# Fitting a nanobody to an ester cyclase

This site on an ester cyclase from Pseudomonadota asks a binder to cover greasy surface without stranding the charges around it. A helix sets alanine, glycine and methionine beside acidic and basic side chains, while neighbouring strands and loops mix aromatic and aliphatic residues with polar ones.

Target sequence: MLLRKVFRIGKNVRSLMEAQVPFGNGVAMRDRLNSKTGGPTMEKPLADIYRDYIACLNGQDWENLGHFVHQAVSHNGRAFGLAGYRAMLEQDFKAIPDLQFSIDLLVCEPPTVAARLAFDCTPVGVFLGLPVNGRKIQFAENVFYTFDNGLIKGVWSIIDKASIEAQL

Starting nanobody: EVQLVESGGGLVQPGGSLRLSCTTSTSFDNFFAMGWYRQAPGKQRELVASIFFGGSTDYADSMKGRFTISRDNARNTVFLEMNNLTTEDTAVYYCNAGRGLIGGGPEDYWGQGTQVTVSS

Folding the sequences together gives this model.
């Protein structure tokens, strides 16, 4: 869990309590009714949660995957559950030992995140039906996520297969 | 091209047991999951059991304690042991394999199915 820096808006305490708008945890417009010093727990912005999730994947920190992914997660319409989602990722890193997720674009409209992920990696065999066979390739994945209480519950992704084909 | 071939179906009396097998044409390392589904006439296909990359398993609630999924990686074969069968287990049983997020896109592979009939 990454601690977010708290910054204070110069307002009196009573006004903060009556407004029911968090003033703690930064200068941000709408998210600052709370602080660590006396109010309810500050909620981390969804973009920061997503970046922590990507770090979890790149560190292959499977023991902590459940801090980011819902027990009932689905992927491209298939109900994977957390165990299936973990297994999918573990298989991906075995098939692509140098796999690294890099965020190229990130758009957050809670409870939805959209990302373009960039890859520069070396699949050891057939990848997306293509005979990559240990060639280093570059490609992108465009992905939408839905979150439920800060946990990924739905994932829809597509990989730019045509770009891979052009490199072979 | 992935091929899945089921075997082991047949006719069995209530209370009996069967073992289904599914052999794949490629290594299990190509899949994040393999599993068994079943479909009775006029009904939707339903999950029976899954075995994941790394070896963990999951079962539909109604199958827990009666059915066991396992695999033999050296033979690229997944098994379903079915015990205490009832007439409600009568269905075509299908082997399924799923590829991972990066490695395969949304590709599920299915066998042709093997009939299981539980009848006195």

All structures here are computer models, and every effect on binding is predicted from them, not measured. Numbering runs sequentially along each chain, with no antibody scheme. Mutations are always in the nanobody, and each mutant is built on the incumbent, the best design so far.

## D29A/F32V/L101A

In CDR1, D29 makes a backbone hydrogen bond with target Q91 and touches K94, while F32 covers target F80, A87, M88 and Q91. L101 in CDR3 has a backbone hydrogen bond with target D92. The change is predicted to hurt binding badly. No reliable pose emerges; losing the F32 ring is a plausible cause, but all three side chains shrink together.

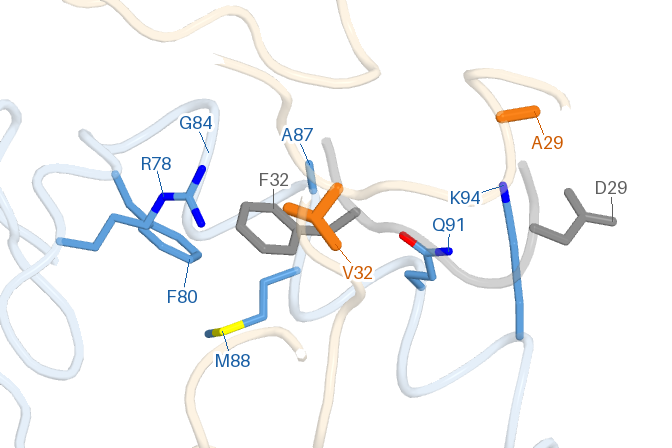
F32V and D29A near target F80, M88, Q91 and K94, with old side chains gray, new ones orange and target residues blue. Here and below, any dashes link polar atoms that lie close in one sampled model; only those that persist from model to model count as bonds in the text.

## A33P/F52W/L101V

A33 in CDR1 has no steady contact, F52 in CDR2 lies against target G84 and A87, and L101 bonds to target D92. Against the incumbent, this mutant is predicted to be a far poorer binder. Its placement is uncertain. Tryptophan may be too large against the helix, or proline may distort CDR1.

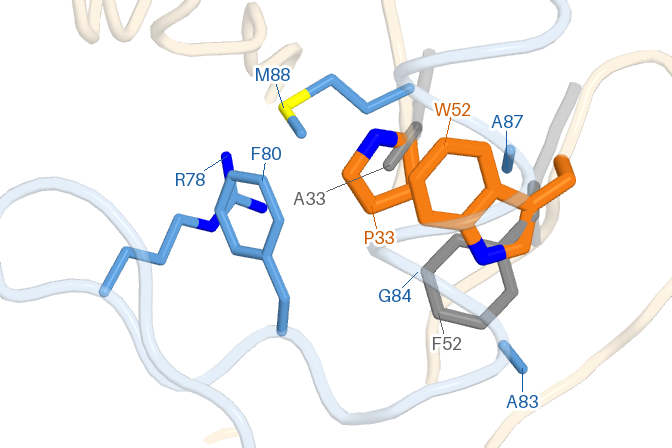
F52W and A33P, overlaid on the earlier pose, near target F80, G84 and A87.

## F52L/I102V/G104I

F52 rests on the target helix. In CDR3, I102 sits among target D92, I96, L99, F101, F119, F127 and F139, a largely hydrophobic pocket, and G104 has no stable partner. If tested, this mutant is expected to come out far behind the incumbent. The model gives no dependable geometry, though trimming both F52 and I102 could cost hydrophobic burial.

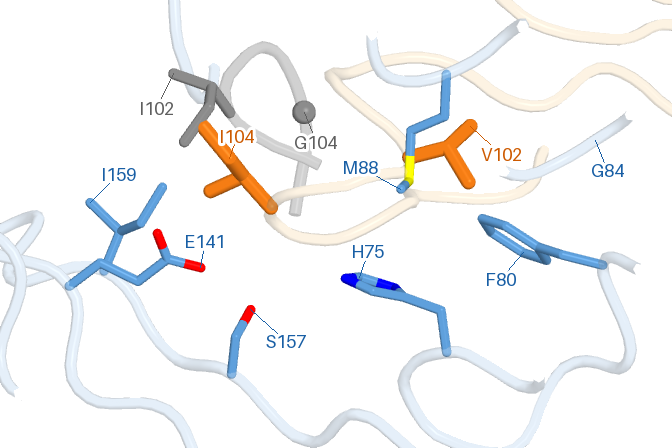
I102V and G104I, overlaid on the earlier pose, with target M88, E141, S157 and I159.

## A33Q/F53D/G100L

A33 makes no lasting contact, F53 in CDR2 leans on target E90 and K94, and G100 in CDR3 grazes target M88, Q91 and D92. Introducing these mutations is predicted to lower binding. The pose is unresolved, but I suspect that trading a ring for a carboxylate beside target E90 is unfavourable.

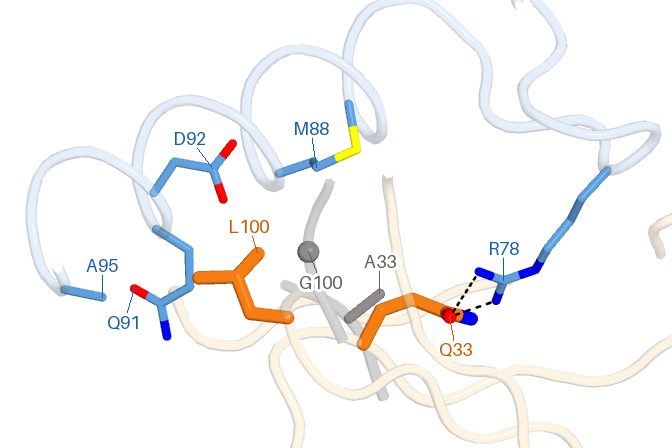
G100L and A33Q with target R78, M88, Q91 and D92.

## D29H/F52Y/G100V

All three positions face the target helix: D29 at Q91 and K94, F52 at G84 and A87, and G100 loosely at M88, Q91 and D92. In the prediction, this mutant seems to bind much less strongly than the incumbent. Without a trustworthy pose the cause stays open, though branched valine may crowd the space that glycine leaves.

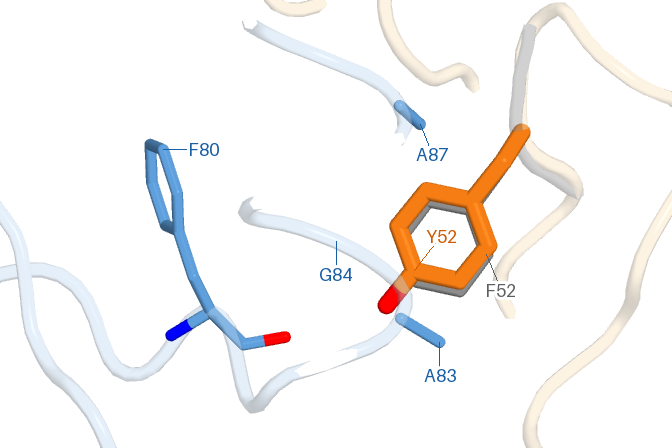
F52Y, overlaid on the earlier pose, beside target F80, A83, G84 and A87.

## I102L/G104E/G105M

Within CDR3, I102 occupies the hydrophobic pocket, while neither glycine holds a steady contact. The change is computed to help binding, and this mutant becomes the incumbent.

L102 keeps much of the pocket, gives up target I96 and F119, and adds I159 and a backbone hydrogen bond with D92. E104 lies against target L128, I158 and I159 and hydrogen-bonds to S157, despite the like charge of E141 nearby. M105 finds no regular partner. Elsewhere, F32 reaches target R78, and L101 meets target Q91 and A95. The new bonds and strand packing probably outweigh the repulsion, although no single mutation can take the credit.

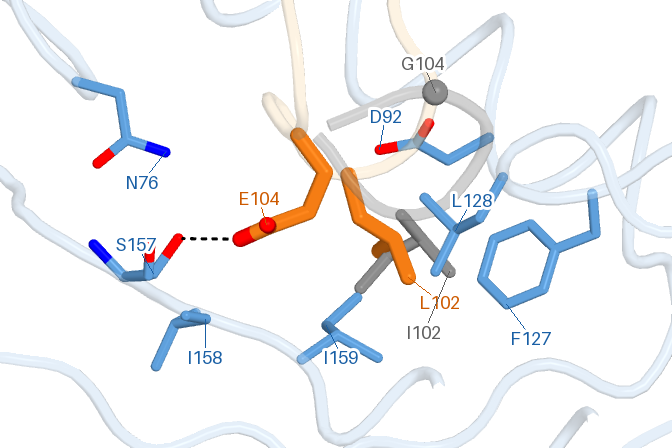
I102L and G104E among target D92, F127, L128, S157 and I159.

## D29N/F32A/G98V

D29 now forms a salt bridge with target K94 besides its bond to Q91. F32 covers target R78, F80, A87 and M88, and G98 in CDR3 brushes target R78. Relative to the incumbent, the mutations are predicted to leave a much poorer binder. No pose is convincing. Alanine cannot replace the ring's surface, nor asparagine the charge, and either loss could matter.

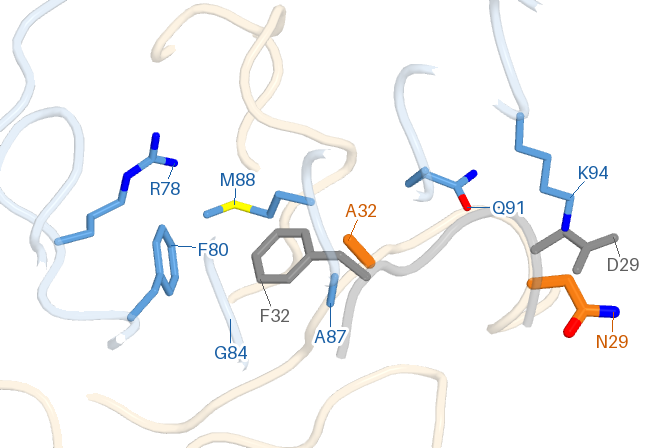
F32A and D29N with target R78, F80, M88, Q91 and K94.

## F32V/D58V/G103Q

F32 sits on the patch around target M88, D58 in CDR2 has no steady contact, and G103 in CDR3 makes a backbone hydrogen bond with target N76. In a test, this mutant is expected to fall well behind the incumbent. It cannot be placed reliably. The ring is lost again, and glutamine may not fit where the CDR3 backbone approaches the target.

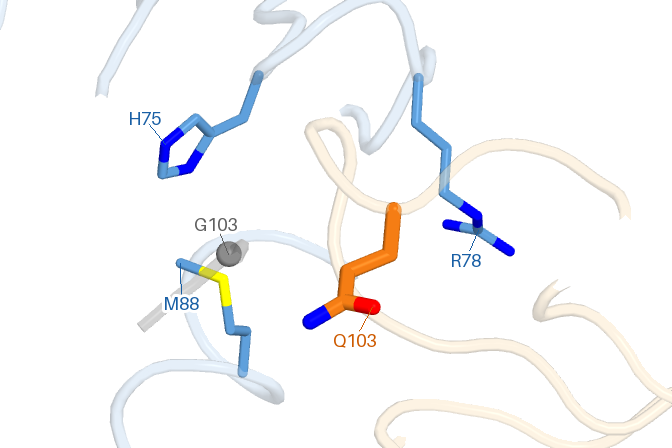
G103Q, overlaid on the earlier pose, near target H75, R78 and M88.

## F52Y/D58G/L102P

F52 covers target A83, G84 and A87, D58 remains without a partner, and L102 fills the pocket while bonding to target D92. Introducing these mutations is predicted to raise binding, so all three are carried forward.

Y52 keeps the same helix contacts, and G58 makes none. P102 retains only target D92 and I159 and, lacking an amide hydrogen, loses the hydrogen bond. Backbone bonds appear from binder F31 to target Q91, replacing that of binder N30, and from G103 to target S157. F32 gains target G84, while L101 leaves target Q91 and A95. The thinner pocket contacts do not explain the gain; a rearranged or stiffer loop might.

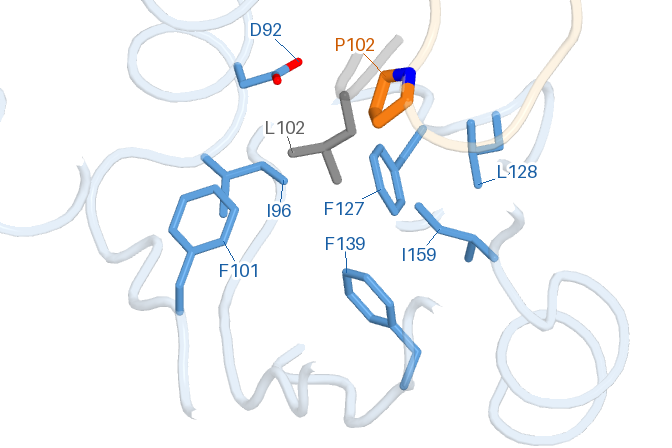
L102P with target D92, F101, F127, F139 and I159.

## F32Y/F53N/G54T

F32 contacts target R78, F80, G84, A87 and M88, with a backbone bond to Q91. In CDR2, F53 spans target A87, E90, Q91 and K94, and G54 skims target E90. As modelled, this mutant appears to bind far less strongly than the incumbent. Its binding mode is unclear; the added hydroxyl may suit the greasy patch poorly, and asparagine would cover less helix.

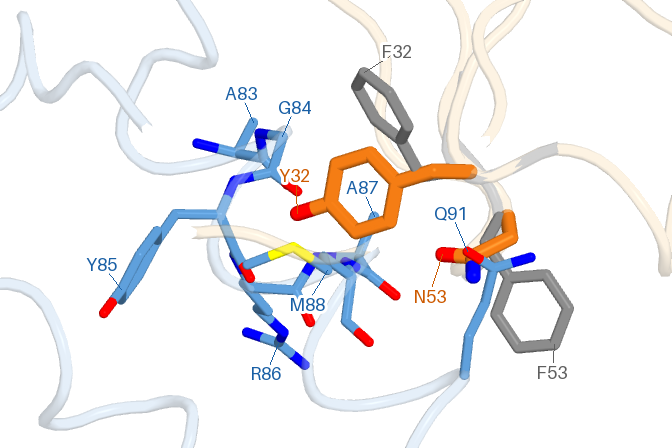
F32Y and F53N, overlaid on the earlier pose, along target G84, A87, M88 and Q91.

## F53V/G54R/P102Y

F53 and G54 sit by target E90, and P102 touches target D92 and I159. The change is predicted to hurt binding severely. With no firm pose, I can only infer that valine covers too little helix or that tyrosine overfills the pocket.

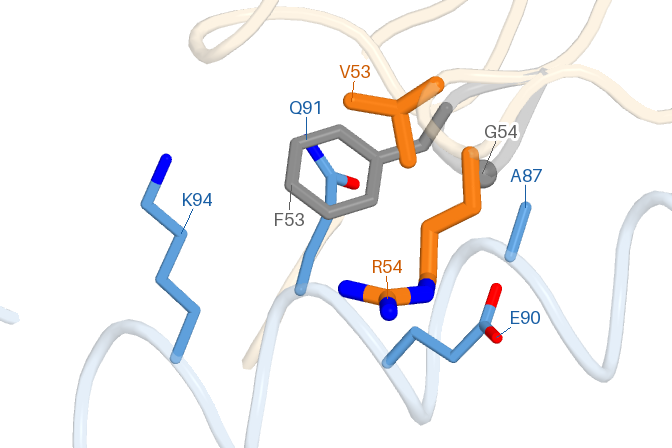
G54R and F53V, overlaid on the earlier pose, beside target A87, E90, Q91 and K94.

## G100S/L101D/P102L

Along CDR3, G100 lightly touches target F80, M88 and Q91, L101 rests on target L128, and P102 meets target D92 and I159. Against the incumbent, this mutant is predicted to be a far better binder, and it takes over.

The pose shifts. S100 stays in slight contact with the helix. D101 lies against target F127 and L128 and hydrogen-bonds to the L128 backbone, something a leucine side chain cannot do. L102 recovers its backbone bond with target D92 and also contacts I96, L99, F127, F139 and I159. E104 regains target S157 and I159, again close to E141. In exchange, F31 loses its bond to target Q91, and F32 loses target R78 and G84. A refilled pocket with a polar anchor beside it probably explains the gain, though the contributions cannot be separated.

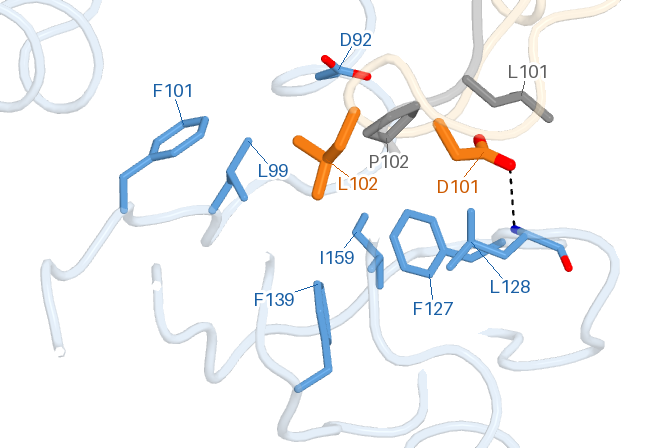
P102L and L101D among target D92, L99, F127, L128 and F139.

## F32W/Y52Q/F53I

These aromatics line the target helix: F32 at F80, A87 and M88, Y52 at A83, G84 and A87, and F53 at E90, Q91 and K94. If tested, the mutant is expected to trail the incumbent by a wide margin.

The nanobody moves. W32 has no steady contact, Q52 only grazes target A79, and I53 slides to target A87 and M88. Binder P106 replaces M105 against target L128, and D108 loses its salt bridge with target R78. The original rings seem to set the binder's position together.

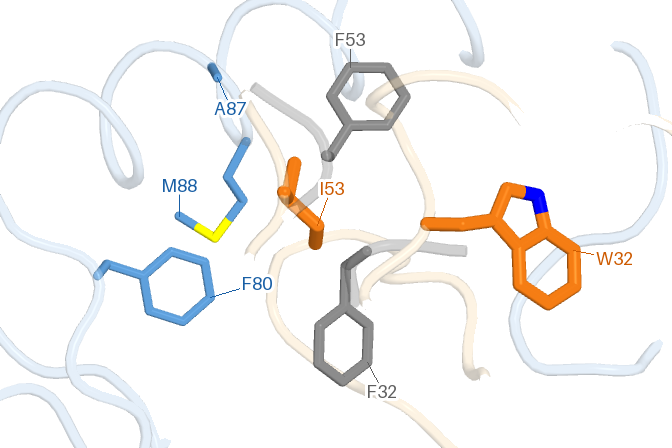
F53I and F32W near target F80, A87 and M88, with the old binder overlaid on the new pose.

## D29S/D101Y/L102Y

D29 bonds to target Q91, D101 holds the backbone of target L128, and L102 fills the pocket. Introducing these mutations is predicted to lower binding sharply. No clear pose results, but a second setback with Y102 suggests that the pocket dislikes a large ring with a polar tip. Losing the D101 carboxylate may add to the cost.

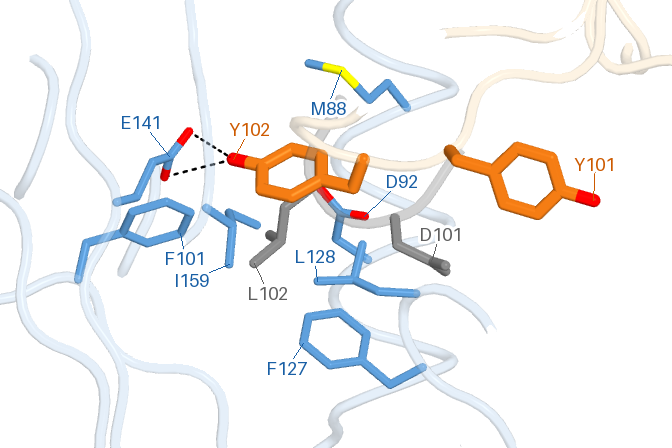
L102Y and D101Y with target D92, F101, F127, L128 and I159.

## Y52T/D101A/M105D

Y52 lies over target G84 and its neighbours, while D101 and M105 both contact target L128. This mutant seems, by computation, to bind much more weakly than the incumbent. Its geometry is uncertain, but it removes a ring, a hydrogen-bond acceptor and a hydrophobic side chain, any of which could be responsible.

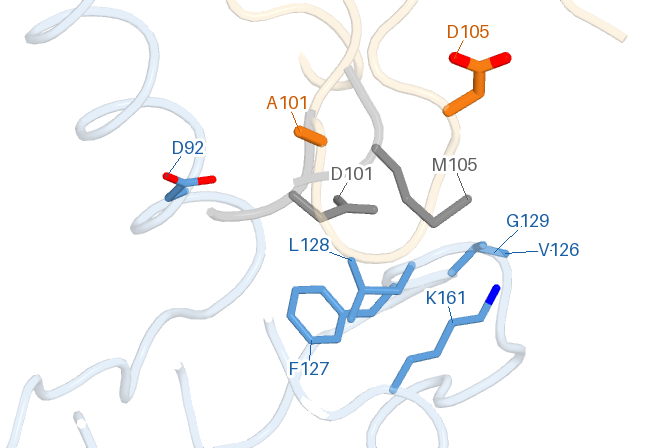
D101A and M105D, overlaid on the earlier pose, near target F127, L128, G129 and K161.

## Y52T/M105Y/E107T

Y52 covers the helix, M105 touches target L128, and E107 in CDR3 just reaches target R78. The change is predicted to hurt binding greatly, again with no settled pose. Y52T is shared with the previous mutant, which makes it a suspect without isolating it.

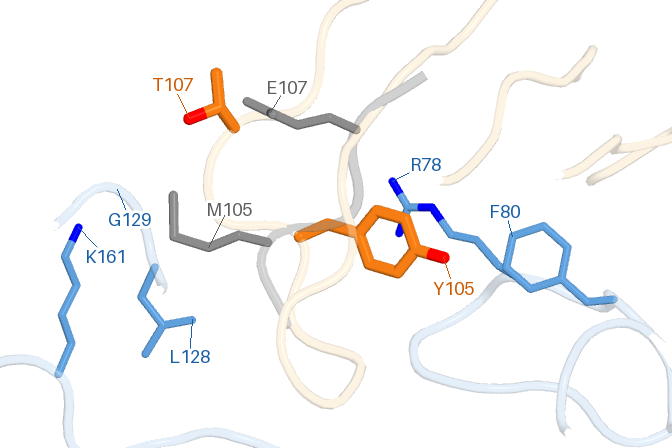
M105Y and E107T with target R78, F80, L128 and K161.

## D29Q/F53Y/S100T

D29 has its backbone bond with target Q91, F53 rests on target E90, Q91 and K94, and S100 brushes target M88, Q91 and D92. Compared with the incumbent, this mutant is predicted to be a far poorer binder.

In the shifted pose, Q29 has no steady contact, Y53 keeps only target K94, and T100 grazes target F80, M88 and D92. E104 moves away from target S157 and E141, and M105 leaves target L128. Small additions of bulk along the helix apparently unseat CDR3 as well.

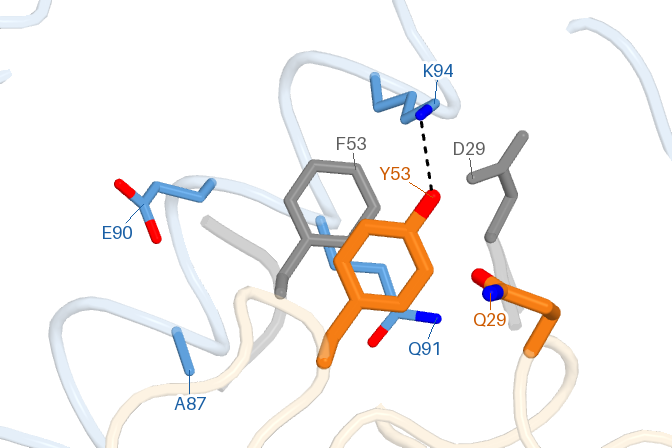
F53Y and D29Q beside target A87, E90, Q91 and K94.

## The resulting design and what the target wants

The best design is the one reached with G100S/L101D/P102L. Relative to the start it carries F52Y/D58G/G100S/L101D/I102L/G104E/G105M, and it is predicted to bind far better, with a confidently modelled interface.

Final sequence: EVQLVESGGGLVQPGGSLRLSCTTSTSFDNFFAMGWYRQAPGKQRELVASIYFGGSTGYADSMKGRFTISRDNARNTVFLEMNNLTTEDTAVYYCNAGRSDLGEMPEDYWGQGTQVTVSS

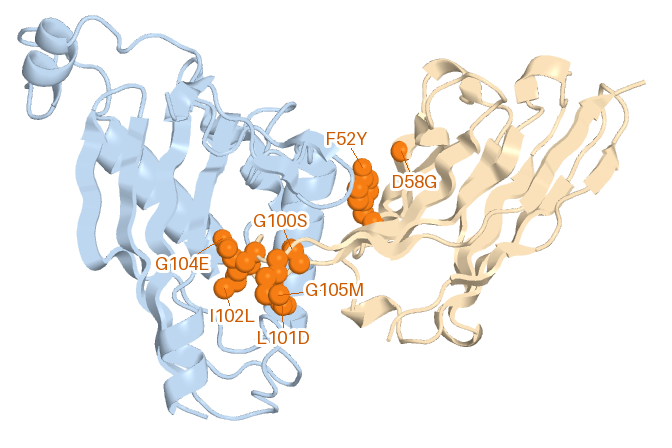
The whole final complex, with the target pale blue, the binder pale orange and side chains that differ from the start as orange spheres.

Along the target helix, the predictions favour aromatic rings: phenylalanine at binder positions 32 and 53, and tyrosine or phenylalanine at 52. They also retain D29 at target Q91 and the salt bridge from D108 to target R78.

In CDR3 they favour leucine at 102 for the hydrophobic pocket, flanked by hydrogen-bond acceptors: D101 for the backbone of target L128 and E104 for target S157. M105 adds packing against target L128, and small residues appear to suit the close approaches, with serine or glycine at 100 and glycine at 103.

Because the mutations come in groups, the warnings are inferences. The predictions argue against replacing F32 or F53, even with other aromatics, removing the ring at 52, putting tyrosine in the pocket at 102, or placing bulky or branched side chains at 100 and 103.